# Side chains at the interface of a minibinder and a bacterial EVE domain protein

A lysine on one helix of the target, a bacterial EVE domain-containing protein, met the starting 76-residue minibinder in three ways: through its charge, its long side chain and its backbone.

Target sequence: MSHWIKIDIKENWRTGLKHSPPLAAVSEKDRPLYLAARPGDILWFYAIRPVRGVVGFAKIAKKYKDEKKLIFIPELRTRKVLFPLRFRLEDIHAGDSKTWTDNHINIGDFKLDWTVNFQPLLDDHSKKLIKRSEKQFDMDFLTLKEYMNSAA

Starting binder: EEPLEFKSQEQMILFIKIYGRLFDELLKISGDPKLVYAVLAAYFLKAFKEGTLNEDIDFEELLEELKEEVKRRMAQ

Backbone model:
Amino acid sequence: MSHWIKIDIKENWRTGLKHSPPLAAVSEKDRPLYLAARPGDILWFYAIRPVRGVVGFAKIAKKYKDEKKLIFIPELRTRKVLFPLRFRLEDIHAGDSKTWTDNHINIGDFKLDWTVNFQPLLDDHSKKLIKRSEKQFDMDFLTLKEYMNSAA
Amino acid sequence: EEPLEFKSQEQMILFIKIYGRLFDELLKISGDPKLVYAVLAAYFLKAFKEGTLNEDIDFEELLEELKEEVKRRMAQ
Repeated sequence: MSHWIKIDIKENWRTGLKHSPPLAAVSEKDRPLYLAARPGDILWFYAIRPVRGVVGFAKIAKKYKDEKKLIFIPELRTRKVLFPLRFRLEDIHAGDSKTWTDNHINIGDFKLDWTVNFQPLLDDHSKKLIKRSEKQFDMDFLTLKEYMNSAA
Repeated sequence: EEPLEFKSQEQMILFIKIYGRLFDELLKISGDPKLVYAVLAAYFLKAFKEGTLNEDIDFEELLEELKEEVKRRMAQ
């Protein structure tokens, strides 16, 4: 089981998480890493300014491609599918989007390459995120241990 | 389509450092992100298999080689 982080604007996170079913998406540029991600992996939700923090996580239930449906604001604006590589999400743990500015996990100490919008997390970083999220997202210890110990 | 298989976190970190830069520069030449992906996937699959991806890579030399490959595929 691997942990991934996706960097996106608050509005794209809100749109994807409110979609039925909930989803996240990445562009063609992200394809090599998208292909390496597997169902059962954990996806962490990073929202950029004004939030500047991790606002939630979910399990990747399924990968699929959609080159027709416009969902996200940049896609509606340009009338082009910009994020065709998609994840159906399950076991979603995120706060209310209205609270994200005041309720998120700071990860400035990770020193990620912020120009890479979808990337794997180092093992040490995923462990830190799990520890920080125990208080932030009101998850019980069993659920968090399952995400730490899942080896699929 | 064959996924890249990272054999270590070091290999994954190096890939992340250079892939996006290469993609952006090659896209300026072709304007075709699927062509750019195809060229980069072929290079990285070979580099991973042969073990030639390391911190000593000359980025500018690699970029120029890949630019020529993009141009060659555009001309076919």

That lysine, K29, faced binder residues Y19, F23 and D24. Nearby, the target offered the charged R31 and the nonpolar P32, L33 and L35, with a second nonpolar patch at V116, P120 and L122. Every structure and binding verdict here came from computation, and none from experiment. Each mutant was built on the best design so far, the current lead, and compared with it.

## 1. F6→M and I16→N

The binder's F6, in its opening loop, rested on target L33, while I16 in helix 1 lay against target V116 and P120. With both replacements logged, predicted affinity worsened sharply, and the starting design remained the current lead.

No reliable bound arrangement emerged. Putting a polar asparagine against a nonpolar patch was a plausible cause, although losing the aromatic ring may also have mattered.

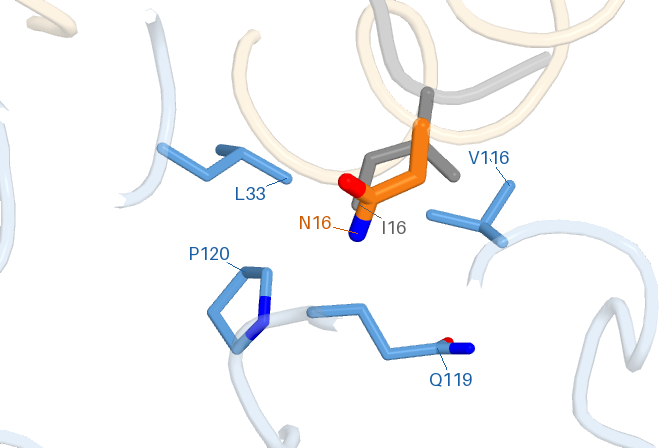
I16→N near target L33, V116, Q119 and P120, with the old side chain gray, the new one orange and target residues blue. Throughout, dashed lines are the polar contacts of just the one model drawn; the discussion ignores those that don't recur across predictions.

## 2. G20→W and L45→R

Binder G20 in helix 1 only grazed target K29, and L45 in helix 2 had no lasting target contact. With tryptophan and arginine swapped in, the design ended up a stronger predicted binder and became the current lead.

W20 lay against target K29, D30 and V116 and hydrogen-bonded to the backbone of T115. That added surface might have helped, but so might R45, despite making no steady contact of its own.

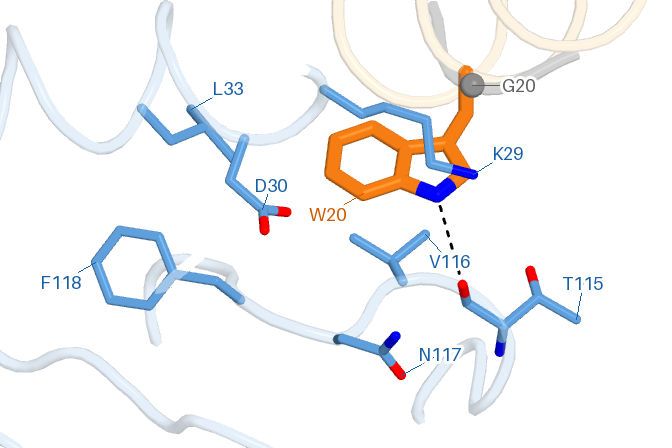
G20→W among target residues including K29, D30, T115 and V116.

## 3. Y37→D

Y37, in the binder's helix 2, leaned on target R31 and P32. Aspartate here was a probable impairment to modelled binding and was dropped.

D37 scarcely reached R31, and the binder shifted. Its L4 and F15 picked up target L35, and its M12 met A36, but its E1 and P3 left L35, and E1 lost a salt bridge to R31. A short acid apparently could not stand in for a broad ring, even beside an arginine.

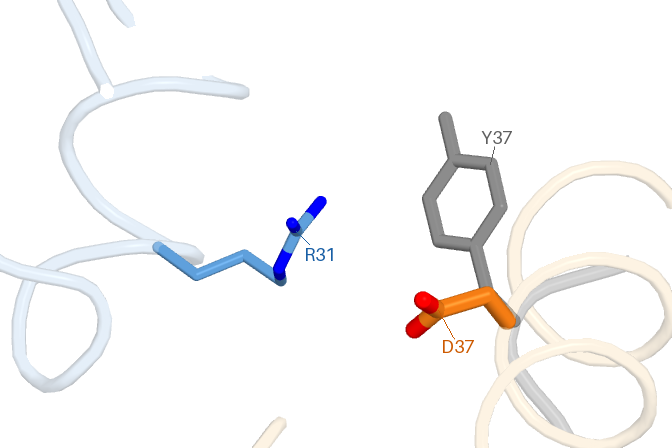
Y37→D beside target R31, with the old binder laid onto the new pose.

## 4. D24→Q

Binder D24 in helix 1 formed a salt bridge with target K29. The glutamine mutant was predicted to bind much less tightly than the current lead and was set aside.

Q24 kept no consistent contact with the target. Glutamine can form hydrogen bonds but has no charge, so the missing ion pair was the likely cost.

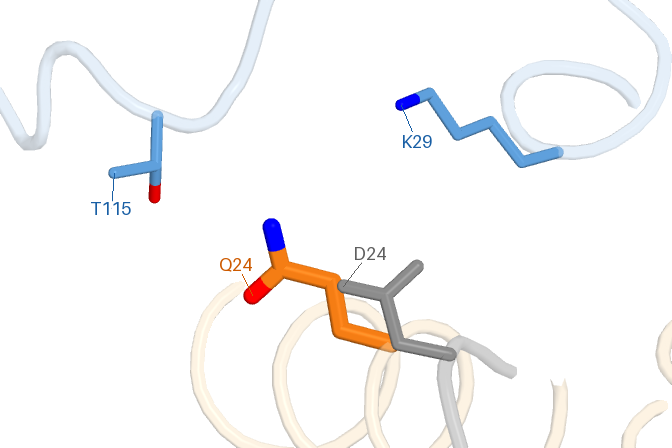
D24→Q near target K29 and T115.

## 5. Q9→I

Q9, early in the binder's helix 1, touched target L122. The computed best guess was that isoleucine left binding about unchanged, so the current lead stood.

The binder adopted a different pose, with I9 against target L112. A similar outcome thus concealed a different arrangement, and said little about how isoleucine would suit the original spot.

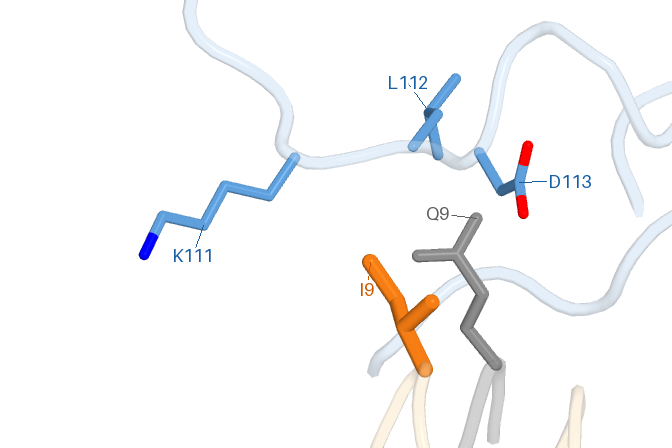
Q9→I near target K111, L112 and D113, with the old binder laid onto the new pose.

## 6. D24→W

Tryptophan took the place of binder D24, the charge partner of target K29. This amounted to a large downgrade to predicted binding, and aspartate stayed.

W24 did lie against the lysine, but could form no salt bridge. Contact with a large ring seemed a poor substitute for an opposite charge.

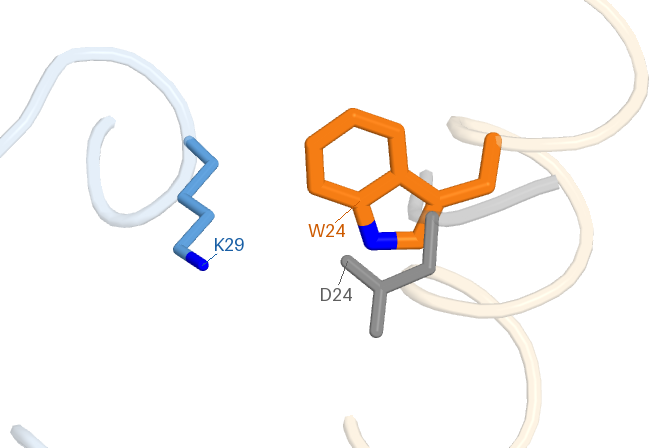
D24→W beside target K29.

## 7. I13→Y and P33→Y

In the current lead, I13 of helix 1 just brushed target L122, and P33 of helix 2 sat against target E28. With two tyrosines logged, predicted affinity worsened, and neither was kept.

Y13 contacted target P120 and L122 and hydrogen-bonded to both backbones, whereas Y33 only skimmed target E28 and K29. Binder L4 and F15 gained contacts, but binder K34 lost both its contact with E28 and its salt bridge to E67. The losses around helix 2 may have outweighed the gains.

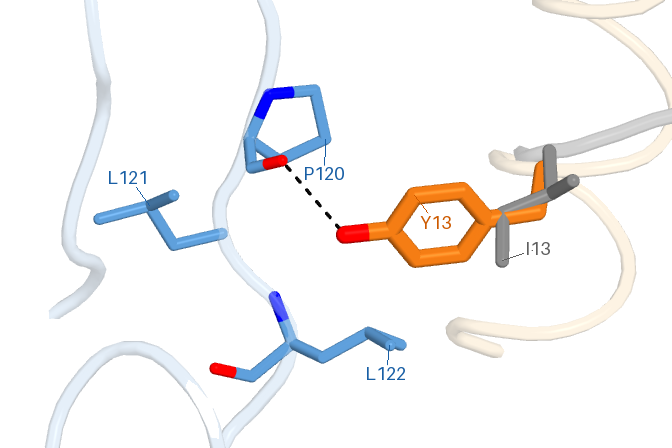
I13→Y beside target P120, L121 and L122.

## 8. F23→I

The binder's F23, in helix 1, lay against target K29. Swapping in isoleucine gave a weaker predicted binder, which was not carried forward.

I23 hardly reached the lysine, and other contacts rearranged: binder Y37, for instance, left target P32 for E28, and binder F15 took over from M12 on target L33. The shorter, branched side chain probably covered K29 less well than the flat ring.

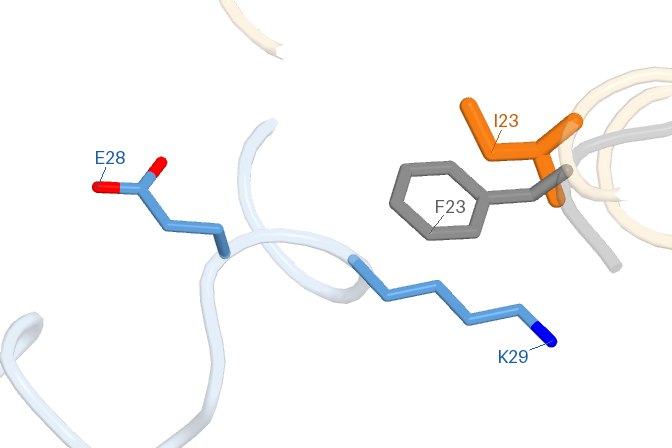
F23→I near target E28 and K29.

## 9. E1→Y

The binder's first residue, E1, touched target R31 and L35 and formed a salt bridge with the arginine. Tyrosine here was a probable impairment, and a severe one in the prediction, so glutamate remained.

Y1 still touched R31, but the salt bridge and the L35 contact were gone. As at position 24, a ring appeared unable to replace a paired charge.

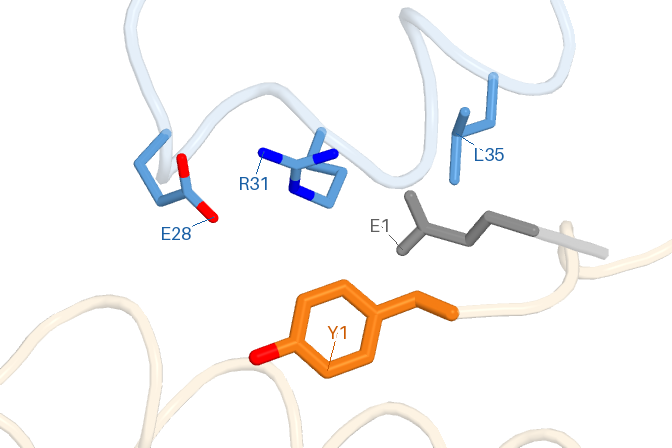
E1→Y near target E28, R31 and L35.

## 10. M12→V and I13→M

In the binder's helix 1, M12 spanned target L33 and P120, while I13 made only glancing contact with target L122. The double mutant was predicted to bind more tightly than the current lead and took its place.

V12 kept P120 but gave up L33, and M13 settled against L122. Flexible methionine may have reached the leucine more easily while compact valine sufficed for the proline, though neither replacement was tested alone.

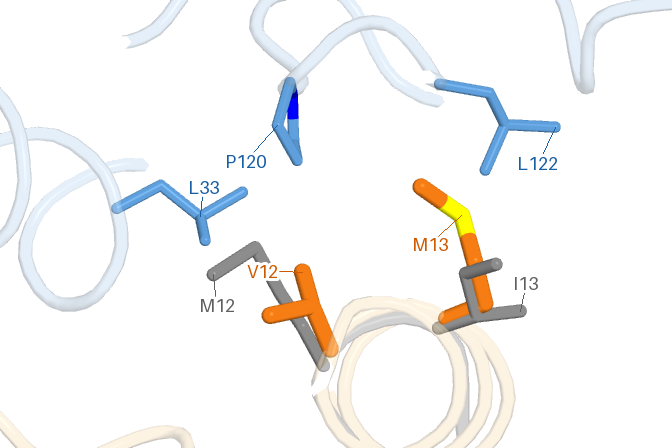
M12→V and I13→M with target L33, P120 and L122.

## 11. E1→Y and Y37→F

Binder E1 paired with target R31 and touched L35, and binder Y37 rested on target R31 and P32. The computed guess was that these replacements greatly weakened binding, and both were discarded.

The binder could not be placed with confidence. E1→Y had already fared badly alone and might have accounted for this, leaving the effect of Y37→F unresolved.

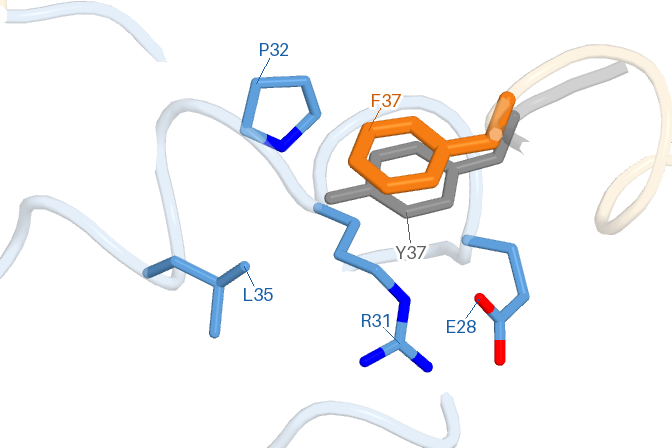
Y37→F near target E28, R31, P32 and L35.

## 12. D24→L

Leucine, similarly branched but nonpolar, replaced the binder's D24 opposite target K29. It was best thought of as a steep downgrade to expected binding, and the current lead held.

There was no dependable pose to inspect. An amide, an aromatic and an aliphatic side chain had now each fared far worse here, pointing to the negative charge that all three lacked.

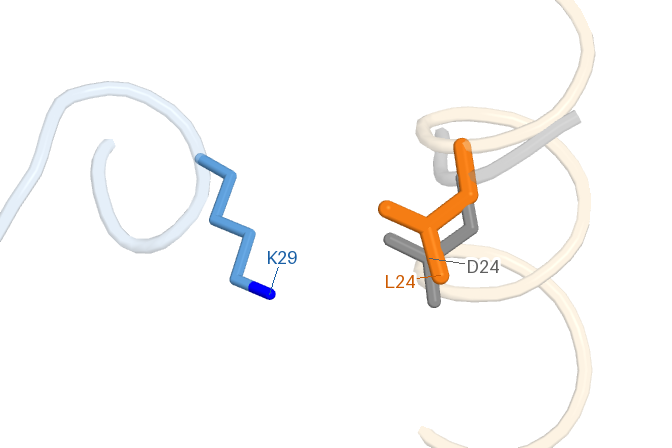
D24→L beside target K29.

## 13. M13→E and Y37→F

Binder M13 contacted target L122, and binder Y37 covered target R31 and P32. Once this pair was logged, computed affinity fell steeply, and neither replacement was retained.

The modelling found no convincing pose. A charge beside leucine could have been costly, as could removing the tyrosine hydroxyl. Both mutants containing F37 did badly, but each carried another plausible culprit.

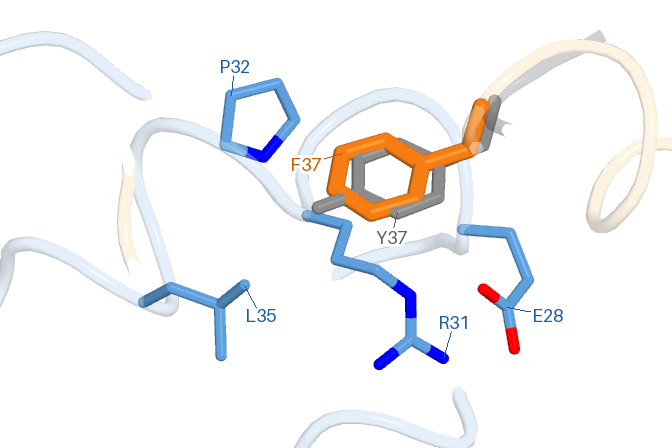
Y37→F with target E28, R31, P32 and L35.

## 14. P3→E

P3, in the binder's opening loop, sat against target L35. With glutamate swapped in, the design ended up a far weaker predicted binder, so proline stayed.

E3 kept the L35 contact and even added a salt bridge to target R38, while binder Q9 lost a hydrogen bond to target D123. These contacts did not readily explain so large a drop. Proline restricts the backbone and may have held the loop in a useful shape.

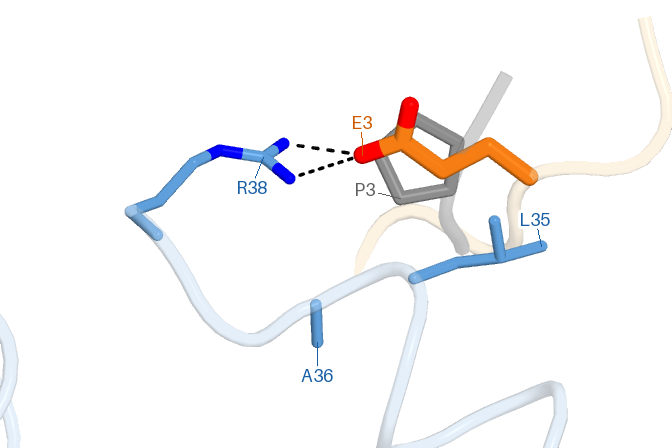
P3→E near target L35, A36 and R38.

## 15. L53→F

L53 lay in a binder loop with no persistent target contact. Phenylalanine here was a probable improvement to modelled binding, and the mutant became the current lead.

F53 did not engage the target either. Meanwhile, binder Q9 lost hydrogen bonds to target D123 and the L121 backbone, and binder M13 left target L122. The contacts did not explain the gain; altered packing within the binder was one possibility.

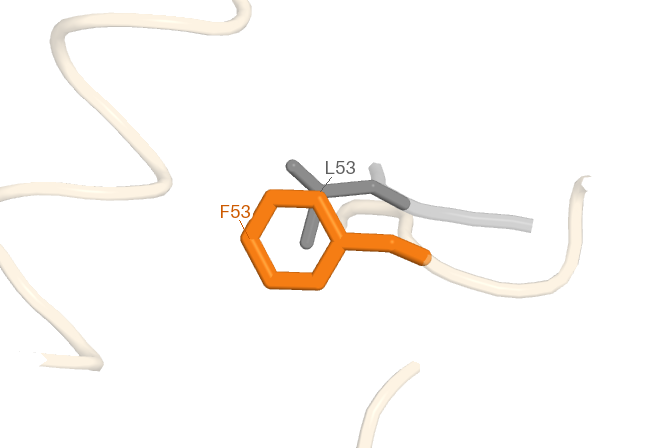
L53→F, with no target residue close enough to be drawn.

## 16. W20→G

Binder W20 lay across target K29, D30, L33 and V116, and this replacement restored the original glycine. It counted as an upgrade to predicted binding and gave a new current lead.

G20 made only faint contact with target K29, T115 and V116, but binder I16 gained target D113 and Q119. Removing the bulky ring may have let helix 1 seat better. The gain in mutant 2 might therefore have come from L45→R, or tryptophan might have helped only in that earlier background.

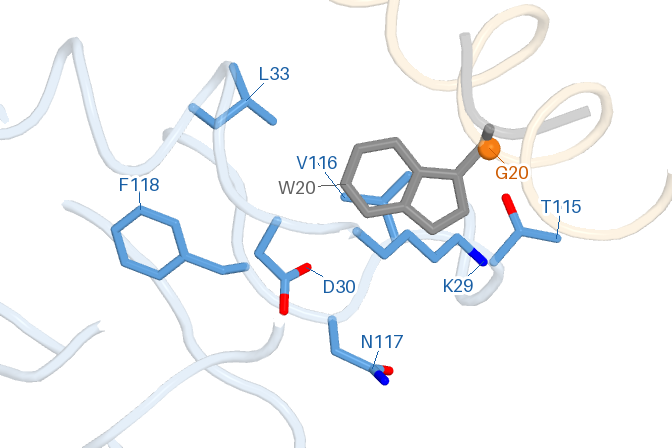
W20→G among target residues including K29, D30, L33, T115 and V116.

## What this target wants from a binder

Mutant 16 was the best overall, with a confidently modelled interface and far better predicted binding than the start. It carried M12→V, I13→M, L45→R and L53→F.

Final binder: EEPLEFKSQEQVMLFIKIYGRLFDELLKISGDPKLVYAVLAAYFRKAFKEGTFNEDIDFEELLEELKEEVKRRMAQ

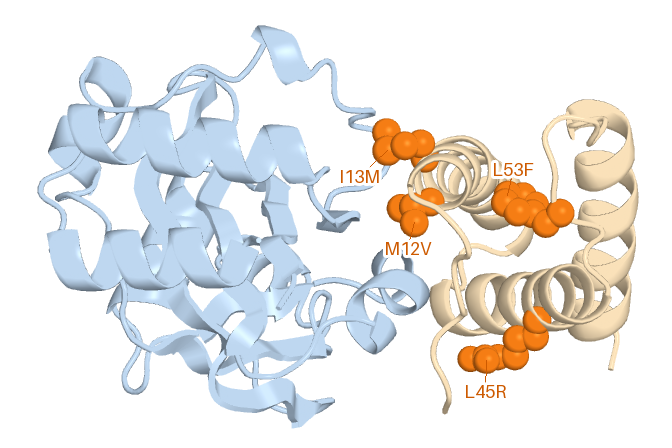
The whole final complex, with the target pale blue, the binder pale orange and side chains that differ from the start as orange spheres.

Most clearly, the predictions favored acidic binder residues opposite the target's positive charges: D24 for K29 and E1 for R31. They also favored aromatic rings beside those pairs, with binder F23 on target E28 and K29 and binder Y37 on target R31 and P32, and a proline at binder position 3 against target L35. Binder F15 and Y19 covered target P32, Y19 hydrogen-bonded to the K29 backbone, and binder K34 paired with target E67, though these three were never varied.

Elsewhere the preference appeared nonpolar, on the weaker evidence of paired replacements: binder F6 on target L33, V12 on P120, and I16 on L33 and V116. The favored design also had glycine at position 20, and M13, R45 and F53 without steady target contacts.

The predictions argued against neutralizing either acid, trading the rings at 23 and 37 for smaller side chains, or exchanging P3 for glutamate, and more tentatively against polar residues at 13 and 16. Extra contacts alone were no assurance of better predicted binding.